# Antibody Fv substitutions against the NrdR ATP-cone domain

The target was the ATP-cone domain of the transcriptional repressor NrdR from Hyphomonas neptunium: IIVVKRDGKRSLFDREKLQRSILIALRKRPVDRDRIDQMVSGIVRKLESGGETEVPSSEVGELVMEALKRVDPVGYVRYASVYRDFKDPSD

The starting Fv, with its heavy (H:) and light (L:) chains each numbered sequentially, was: VH: QVQLQESGPGLVKPSQTLSLTCSFSGFSFSSRSYAVGWIRQPSGKGLEWLAHINSGGSTYYNPSLKSRLTISKDTSKNQVSLKITSVTAADTAVYFCARLRRPFYDFDSWGQGTLVTVSS VL: DIQMTQSTSSLSASVGDRVTITCRASQSLLGLVNWYQQKPGKAVKLLIYWAGSLASGVPSRFSGSGSGTDYTLTISSLQQEDFATYFCQQHYGLPYTFGQGTKLEIK

In silico complex, binder last:
Amino acid sequence: IIVVKRDGKRSLFDREKLQRSILIALRKRPVDRDRIDQMVSGIVRKLESGGETEVPSSEVGELVMEALKRVDPVGYVRYASVYRDFKDPSD
Amino acid sequence: QVQLQESGPGLVKPSQTLSLTCSFSGFSFSSRSYAVGWIRQPSGKGLEWLAHINSGGSTYYNPSLKSRLTISKDTSKNQVSLKITSVTAADTAVYFCARLRRPFYDFDSWGQGTLVTVSS
Amino acid sequence: DIQMTQSTSSLSASVGDRVTITCRASQSLLGLVNWYQQKPGKAVKLLIYWAGSLASGVPSRFSGSGSGTDYTLTISSLQQEDFATYFCQQHYGLPYTFGQGTKLEIK
């Protein structure tokens, strides 16, 4: 899957980069590693099940925000404050 | 306000082609955010996903019916159409069109459905 | 195809009851399950997406949970308007498949 950023730049989807951004948002939060791994796996599966080879980075950000909202509201607020308007979650 | 409305023939004879049209309003089909699909429900039975089409034109079909289904769109008319060839009594059902919301892939808005009966 | 099984086809309950409807998948779904409500003569309504996210305009008495193969829809205090048929649906993969439905009836 190729992620297309707002500026039109393309990069290959990177699961480890996504996981690192989520770990940063959840730094010092009481969310165990297994829960984070399952969240990341669910996001990856949603991207794959869409059936498209290219996805906008904004869609990845929407999935991350929704997953965090269910898991840890503080982590969600942290993530949303950086990425809500114009930033990509994979930057 | 999002609205979807199905229209169809009501009655179709066996072996003929069933043609259905979904007319919708309240969202842009030129937006990547949505797809439109078809789900059917035989009387007293469960729901069966048939097909959907993305705003970009990519089509997806239920493999159990794939050879008989064609989904298409007319973006300028805000319409999505479904054809089912070689119908039998098993195709008698209420047919729904529904909007598929990306990237969550939930059917977040449905039409009220149209009954199609296949009978000689 | 992924099979979604709602083992209870019909359930009787009274207004005010806490009701739980269950859905089991033939494989692990990573939480990729939606729930819908259907009433006769009305458009189907999305209630819950992605296992536990509440759809816009849906009352907070509705909640969803689950992981792996087992998912539930809960109504915390049943209201008169909640008597309907409820379907789970997986969106883990194509073809999208639905449970056969659980009809919630007034006792």
């Amino acid at each position: 899957i190729i992620v297309v950023k707002r500026d039109g730049k393309r990069s290959l989807f990177d699961r480890e980069k996504l996981q690192r951004s989520i770990l940063i948002a959840l730094r010092k939060r009481p969310v165990d590693r297994d829960r984070i791994d399952q969240m990341v796996s669910g996001i990856v599966r949603k991207l794959e099940s869409g059936g498209e080879t290219e996805v906008p980075s904004s869609e990845v950000g929407e999935l991350v925000m929704e997953a965090l909202k269910r898991v840890d509201p503080v982590g969600y607020v942290r993530y949303a404050s950086v990425y809500r308007d114009f930033k990509d979650p994979s930057d | 306000q999002v609205q979807l409305q199905e229209s169809g023939p009501g009655l179709v004879k066996p072996s003929q082609t069933l043609s259905l049209t979904c007319s919708f309003s309240g969202f842009s089909f030129s937006s990547r955010s949505y797809a439109v699909g078809w789900i059917r429900q035989p009387s007293g039975k469960g729901l069966e996903w048939l097909a959907h089409i993305n705003s970009g034109g990519s089509t997806y079909y239920n493999p159990s019916l794939k050879s008989r289904l064609t989904i298409s769109k007319d973006t300028s008319k805000n319409q999505v159409s479904l054809k089912i060839t070689s119908v039998t009594a098993a195709d008698t059902a209420v047919y729904f069109c529904a909007r598929l919301r990306r990237p969550f892939y939930d059917f977040d808005s449905w039409g009220q459905g149209t009954l199609v009966t296949v009978s000689s | 195809d992924i099979q979604m099984t709602q083992s209870t086809s019909s359930l009787s309950a009274s207004v005010g009851d806490r009701v739980t409807i269950t859905c089991r998948a033939s494989q692990s779904l990573l939480g990729l399950v939606n729930w819908y409500q259907q009433k006769p003569g009305k458009a189907v309504k999305l209630l819950i997406y992605w296992a536990g996210s509440l759809a816009s305009g849906v009352p907070s008495r509705f909640s969803g949970s689950g992981s792996g193969t087992d998912y539930t829809l809960t109504i915390s205090s049943l209201q008169q308007e909640d008597f309907a048929t409820y379907f789970c649906q997986q969106h883990y993969g194509l073809p999208y498949t639905f449970g056969q439905g659980t009809k919630l009836e007034i006792k």

All structures and binding changes were predicted computationally, not measured at the bench.

## L:W50N

If L:W50N were made, the prediction ran, binding would be severely compromised. The CDR-L2 tryptophan had rested against target I43, K46, L63, E66, A67 and R70, a surface that a small, polar asparagine probably could not cover. The variant could not be placed reliably, and the starting Fv remained the template.

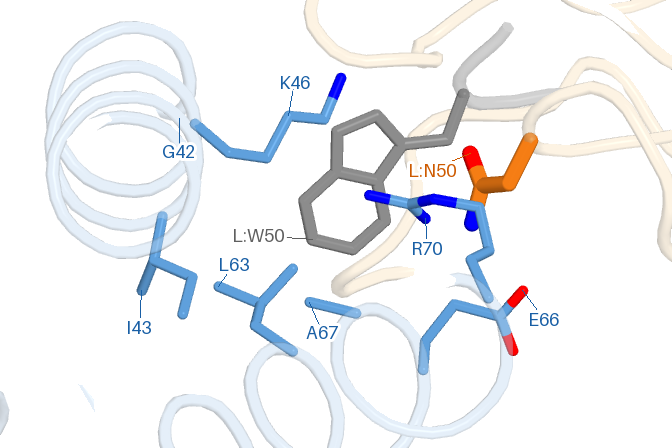
L:W50N is shown with the old side chain gray, the new one orange and target residues blue, including I43, K46, L63 and E66. Throughout, dashed lines are the polar contacts of just the one model drawn; the text goes by what most predictions agree on, which may be fewer bonds.

## H:Y60M and L:S53D

For H:Y60M with L:S53D, the computed verdict was strongly unfavorable. H:Y60 had grazed the target's G50–E52 loop, and L:S53 had hydrogen-bonded to target E66. Aspartate might have repelled that glutamate, but no dependable pose emerged, and neither substitution could be blamed alone.

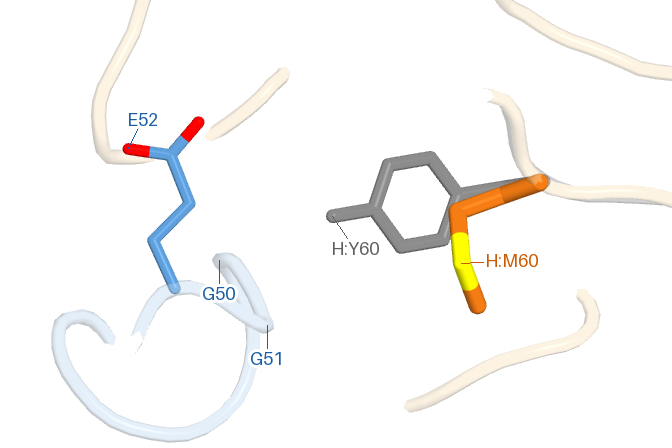
H:Y60M is shown near target G50, G51 and E52, with the variant overlaid on the template's pose.

## H:S58T and L:H91D

H:S58T with L:H91D appeared beneficial to predicted binding. In CDR-L3, histidine's hydrogen bond and packing with target K46 gave way to a salt bridge, plausibly a better match for the lysine's positive charge. Neither residue at H:58 made a lasting contact. Both substitutions entered the template.

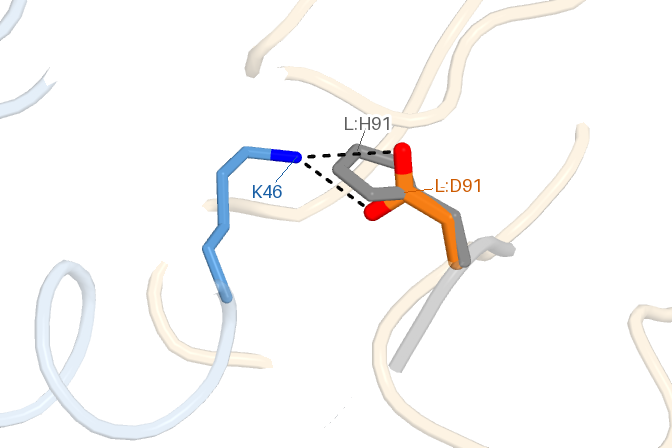
L:H91D is shown with target K46.

## L:A51E

If L:A51E were made, binding would be expected to improve. Alanine had made no consistent contact, whereas glutamate brushed target R70, and nearby L:S53 gained a hydrogen bond to that arginine. A negative charge probably suited this basic spot. The substitution was carried forward.

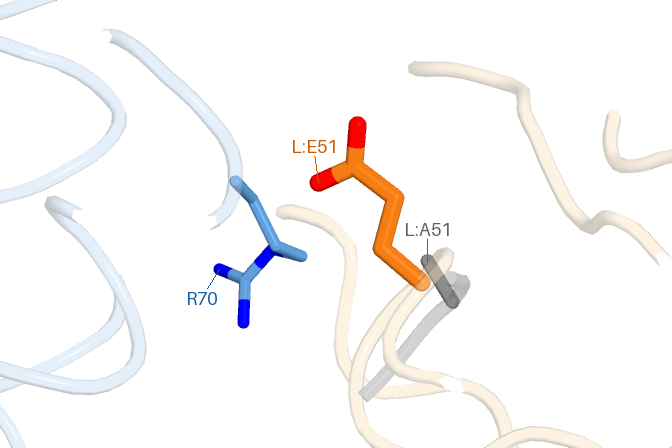
L:A51E is shown with target R70.

## L:Y49F and L:Y96D

On L:Y49F with L:Y96D, the modelled verdict was unfavorable. At framework position L:49, phenylalanine still leaned on target E66 but lacked the hydroxyl that had hydrogen-bonded to it. L:D96 lost tyrosine's faint contact with target S49. New salt bridges elsewhere apparently did not compensate, and the template stood.

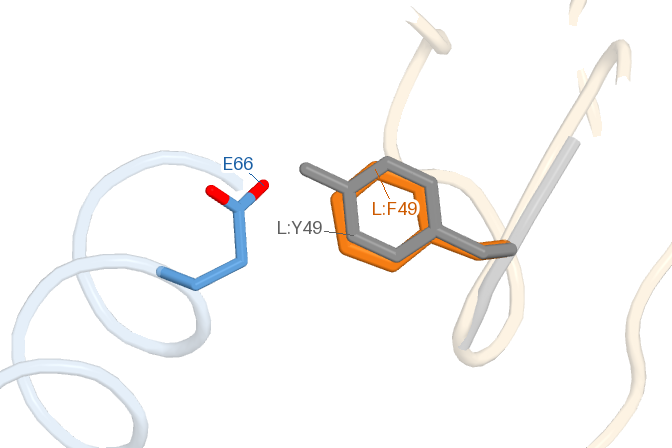
L:Y49F is shown with target E66.

## H:R32Y and H:P103I

H:R32Y with H:P103I appeared highly detrimental to computed binding. Arginine had formed salt bridges with target E52 and E59, bonded to the E54 backbone and lain against P56; neutral tyrosine merely skimmed E59. H:I103 exchanged proline's contact with target E62 for L47. Lost charge pairing was a plausible cause, as was a less rigid CDR-H3. Neither substitution was kept.

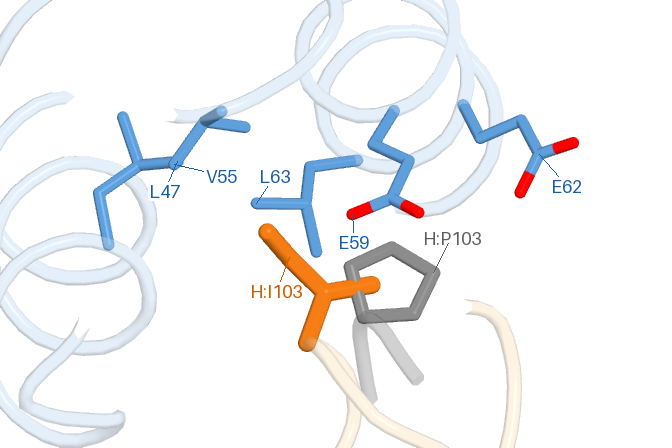
H:P103I is shown among target L47, E59, E62 and L63.

## L:L30Y and L:L32W

Were L:L30Y and L:L32W made, binding would be predicted to suffer. L:Y30 retained contact with target S41 and G42 and added a hydrogen bond to R45, while L:W32 reached target L63 but left R45. H:F104 lost target E62 and H:Y105 lost target G50, suggesting that the bulkier CDR-L1 had shifted the heavy chain. The template was unchanged.

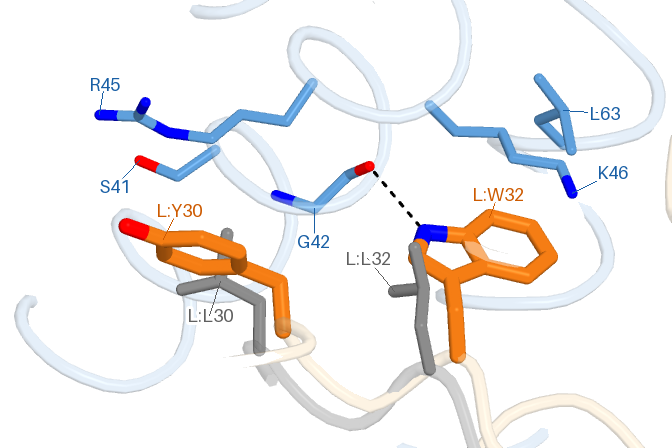
L:L30Y and L:L32W are shown with target S41, G42, R45, K46 and L63.

## H:R102G and H:F104V

For H:R102G with H:F104V, the predicted verdict was sharply unfavorable. Glycine gave up the salt bridge to target E52. Valine kept the backbone hydrogen bond to target K46 and contact with E66, but fell short of E62 and L63. CDR-H3 had probably lost useful charge and bulk, and the pair was dropped.

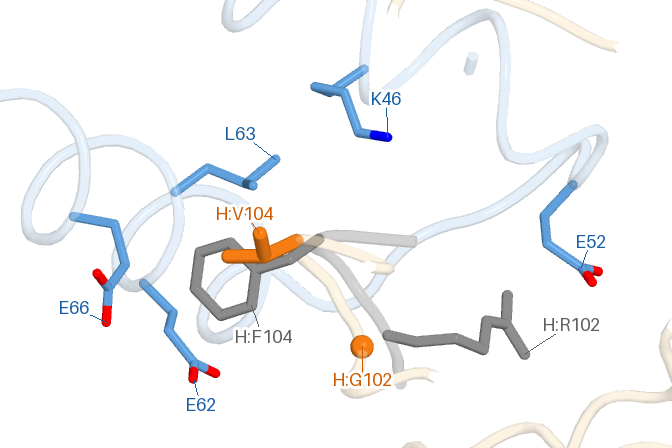
H:R102G and H:F104V are shown with target K46, E52, E62, L63 and E66.

## H:T58S

The reversion H:T58S appeared inconsequential for predicted binding. Threonine had only just reached target E52, and serine made no stable contact. This suggested that L:H91D had supplied the earlier paired gain. H:T58 stayed in the template.

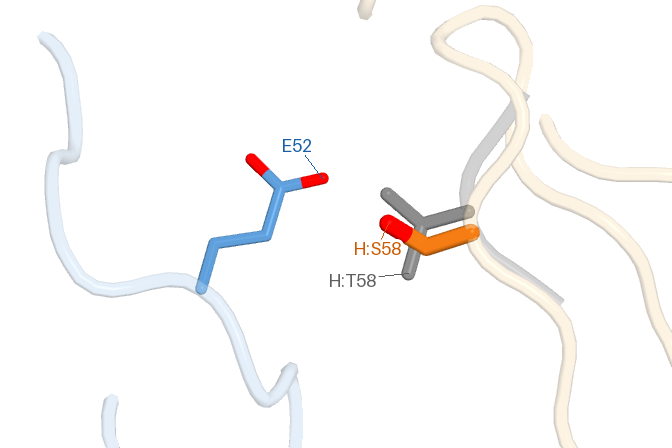
H:T58S is shown with target E52.

## L:S53N

If L:S53N were made, binding would be expected to weaken. Serine had hydrogen-bonded to target E66 and R70, while asparagine only grazed them, so the short hydroxyl probably fitted better. L:E51 gained salt bridges to target R35 and R70, but the variant was not adopted.

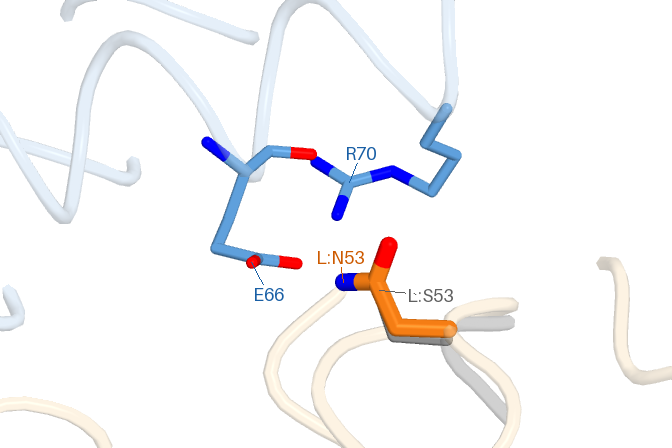
L:S53N is shown with target E66 and R70.

## H:N54Q and L:D91E

On H:N54Q with L:D91E, the computed verdict was heavily unfavorable. Each side chain grew by only one methylene, yet H:54 switched from target E52 to E16, and L:91 from target K46 to R20. The Fv had apparently moved to another surface, perhaps because the longer residues no longer fitted the original site. The template stood.

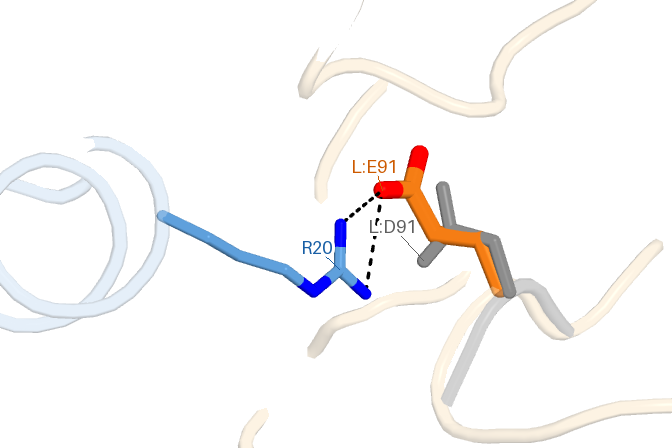
L:D91E is shown with target R20, with the template overlaid on the variant's pose.

## H:R102K and L:L94M

H:R102K with L:L94M appeared beneficial to modelled binding. Lysine preserved the salt bridge to target E52, and methionine settled against target G50, where leucine had made no steady contact. H:Y60 traded a hydrogen bond to the target G50 backbone for packing against G51, while L:D91 and L:Y96 gained hydrogen bonds with target S49. A closer fit around this loop may have helped, though neither substitution was tested alone. Both joined the template.

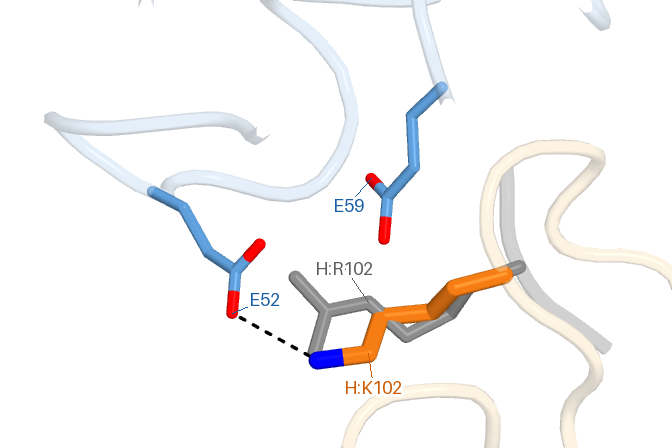
H:R102K is shown with target E52 and E59.

## L:D91A and L:Y92F

Were L:D91A and L:Y92F made, predicted binding would be compromised. Alanine forfeited the salt bridge to target K46, whereas phenylalanine preserved both of tyrosine's contacts with target R45, packing and a backbone hydrogen bond. The missing charge was therefore the likelier cause. Neither was carried forward.

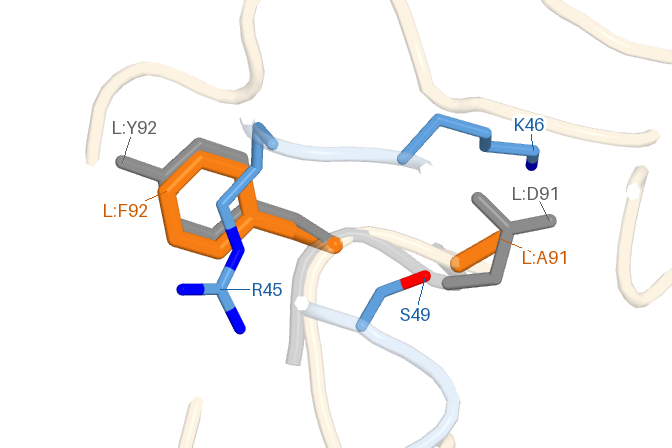
L:D91A and L:Y92F are shown with target R45, K46 and S49.

## H:Y60A

For H:Y60A, the predicted verdict was unfavorable. Removing the CDR-H2 ring ended its contact with target G51, and L:M94 also came away from target G50. The two binder residues may have supported each other against this glycine loop. Tyrosine was retained.

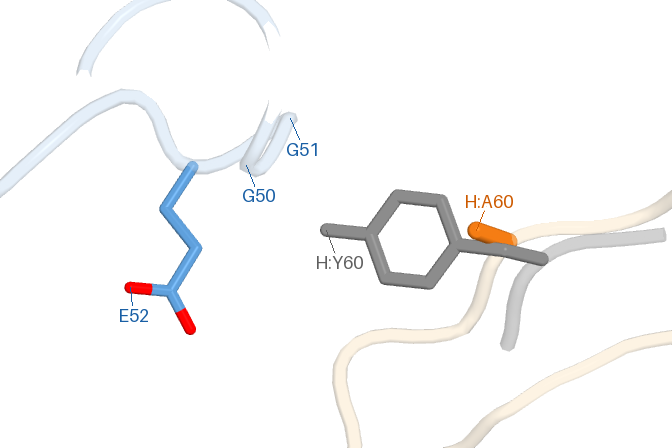
H:Y60A is shown with target G50, G51 and E52.

## L:L30M and L:S53E

L:L30M with L:S53E appeared detrimental to computed binding. Methionine kept target S41 but swapped G42 for R45. Glutamate formed a salt bridge with target R70, yet replaced serine's hydrogen bond to E66 with a nearby like charge, and L:W50 lost target A67. Repulsion may have outweighed the new bridge. The template was unchanged.

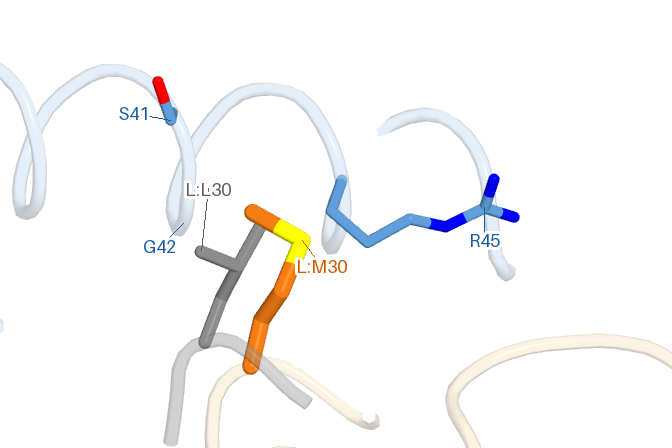
L:L30M is shown with target S41, G42 and R45.

## L:L30N and L:Y49K

If L:L30N and L:Y49K were made, binding would be expected to fall steeply. Asparagine only skimmed target S41 and G42, where leucine had packed. Lysine replaced tyrosine's hydrogen bond and packing at target E66 with a salt bridge, and L:W50 lost its hold on target R70. The lost packing probably mattered more than the added charge pair. Both were discarded.

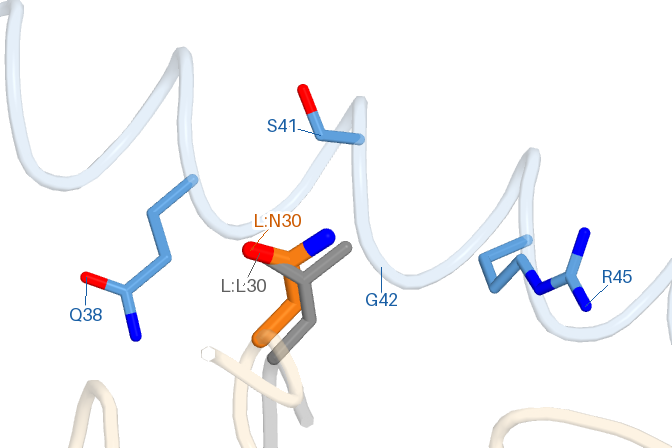
L:L30N is shown with target Q38, S41, G42 and R45.

## H:Y60L and H:Y105T

On H:Y60L with H:Y105T, the modelled verdict was unfavorable. Leucine still lay against target G51, but threonine left target G50 and hydrogen-bonded to K46 instead. L:M94 also lost G50, so uncovering that glycine was a plausible cost. Neither substitution was kept.

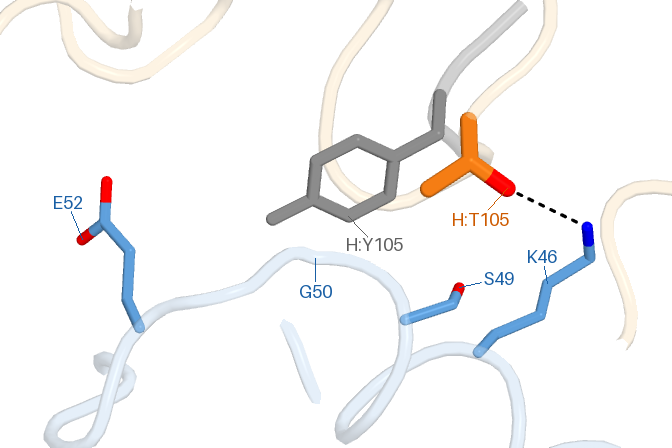
H:Y105T is shown with target K46, S49, G50 and E52.

## The final template and the target's preferences

The best design carried H:S58T, H:R102K, L:A51E, L:H91D and L:L94M, and was predicted to bind far better than the starting Fv, through a confidently modelled interface: VH: QVQLQESGPGLVKPSQTLSLTCSFSGFSFSSRSYAVGWIRQPSGKGLEWLAHINSGGTTYYNPSLKSRLTISKDTSKNQVSLKITSVTAADTAVYFCARLRKPFYDFDSWGQGTLVTVSS VL: DIQMTQSTSSLSASVGDRVTITCRASQSLLGLVNWYQQKPGKAVKLLIYWEGSLASGVPSRFSGSGSGTDYTLTISSLQQEDFATYFCQQDYGMPYTFGQGTKLEIK

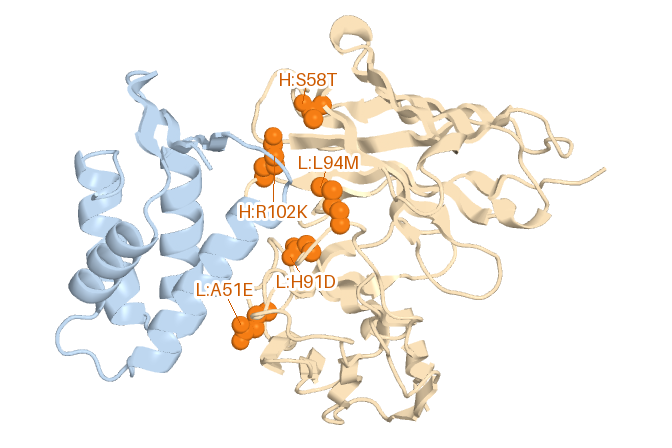
The final complex is shown with the target pale blue, the binder pale orange and the substituted side chains as orange spheres.

Across the target's helices, the predictions favored a large aromatic at L:50, the clearest single requirement, and a small hydroxyl at L:53 beside target E66. Paired substitutions suggested, less directly, keeping H:F104, H:P103, H:R32, L:Y49 and the leucines at L:30 and L:32.

They also favored matched charges: aspartate at L:91 for target K46, glutamate at L:51 near target R70, and a basic residue at H:102 for target E52, which H:N54 also engaged. Target G50 and G51 were best covered by aromatic or long nonpolar side chains at H:60, H:105 and L:94.

The changes to avoid, on these predictions, were shrinking the interface aromatics, placing an acid at L:53, enlarging both CDR-L1 leucines, and lengthening H:54 and L:91 together. Extra salt bridges did not rescue variants that gave up established packing or hydrogen bonds.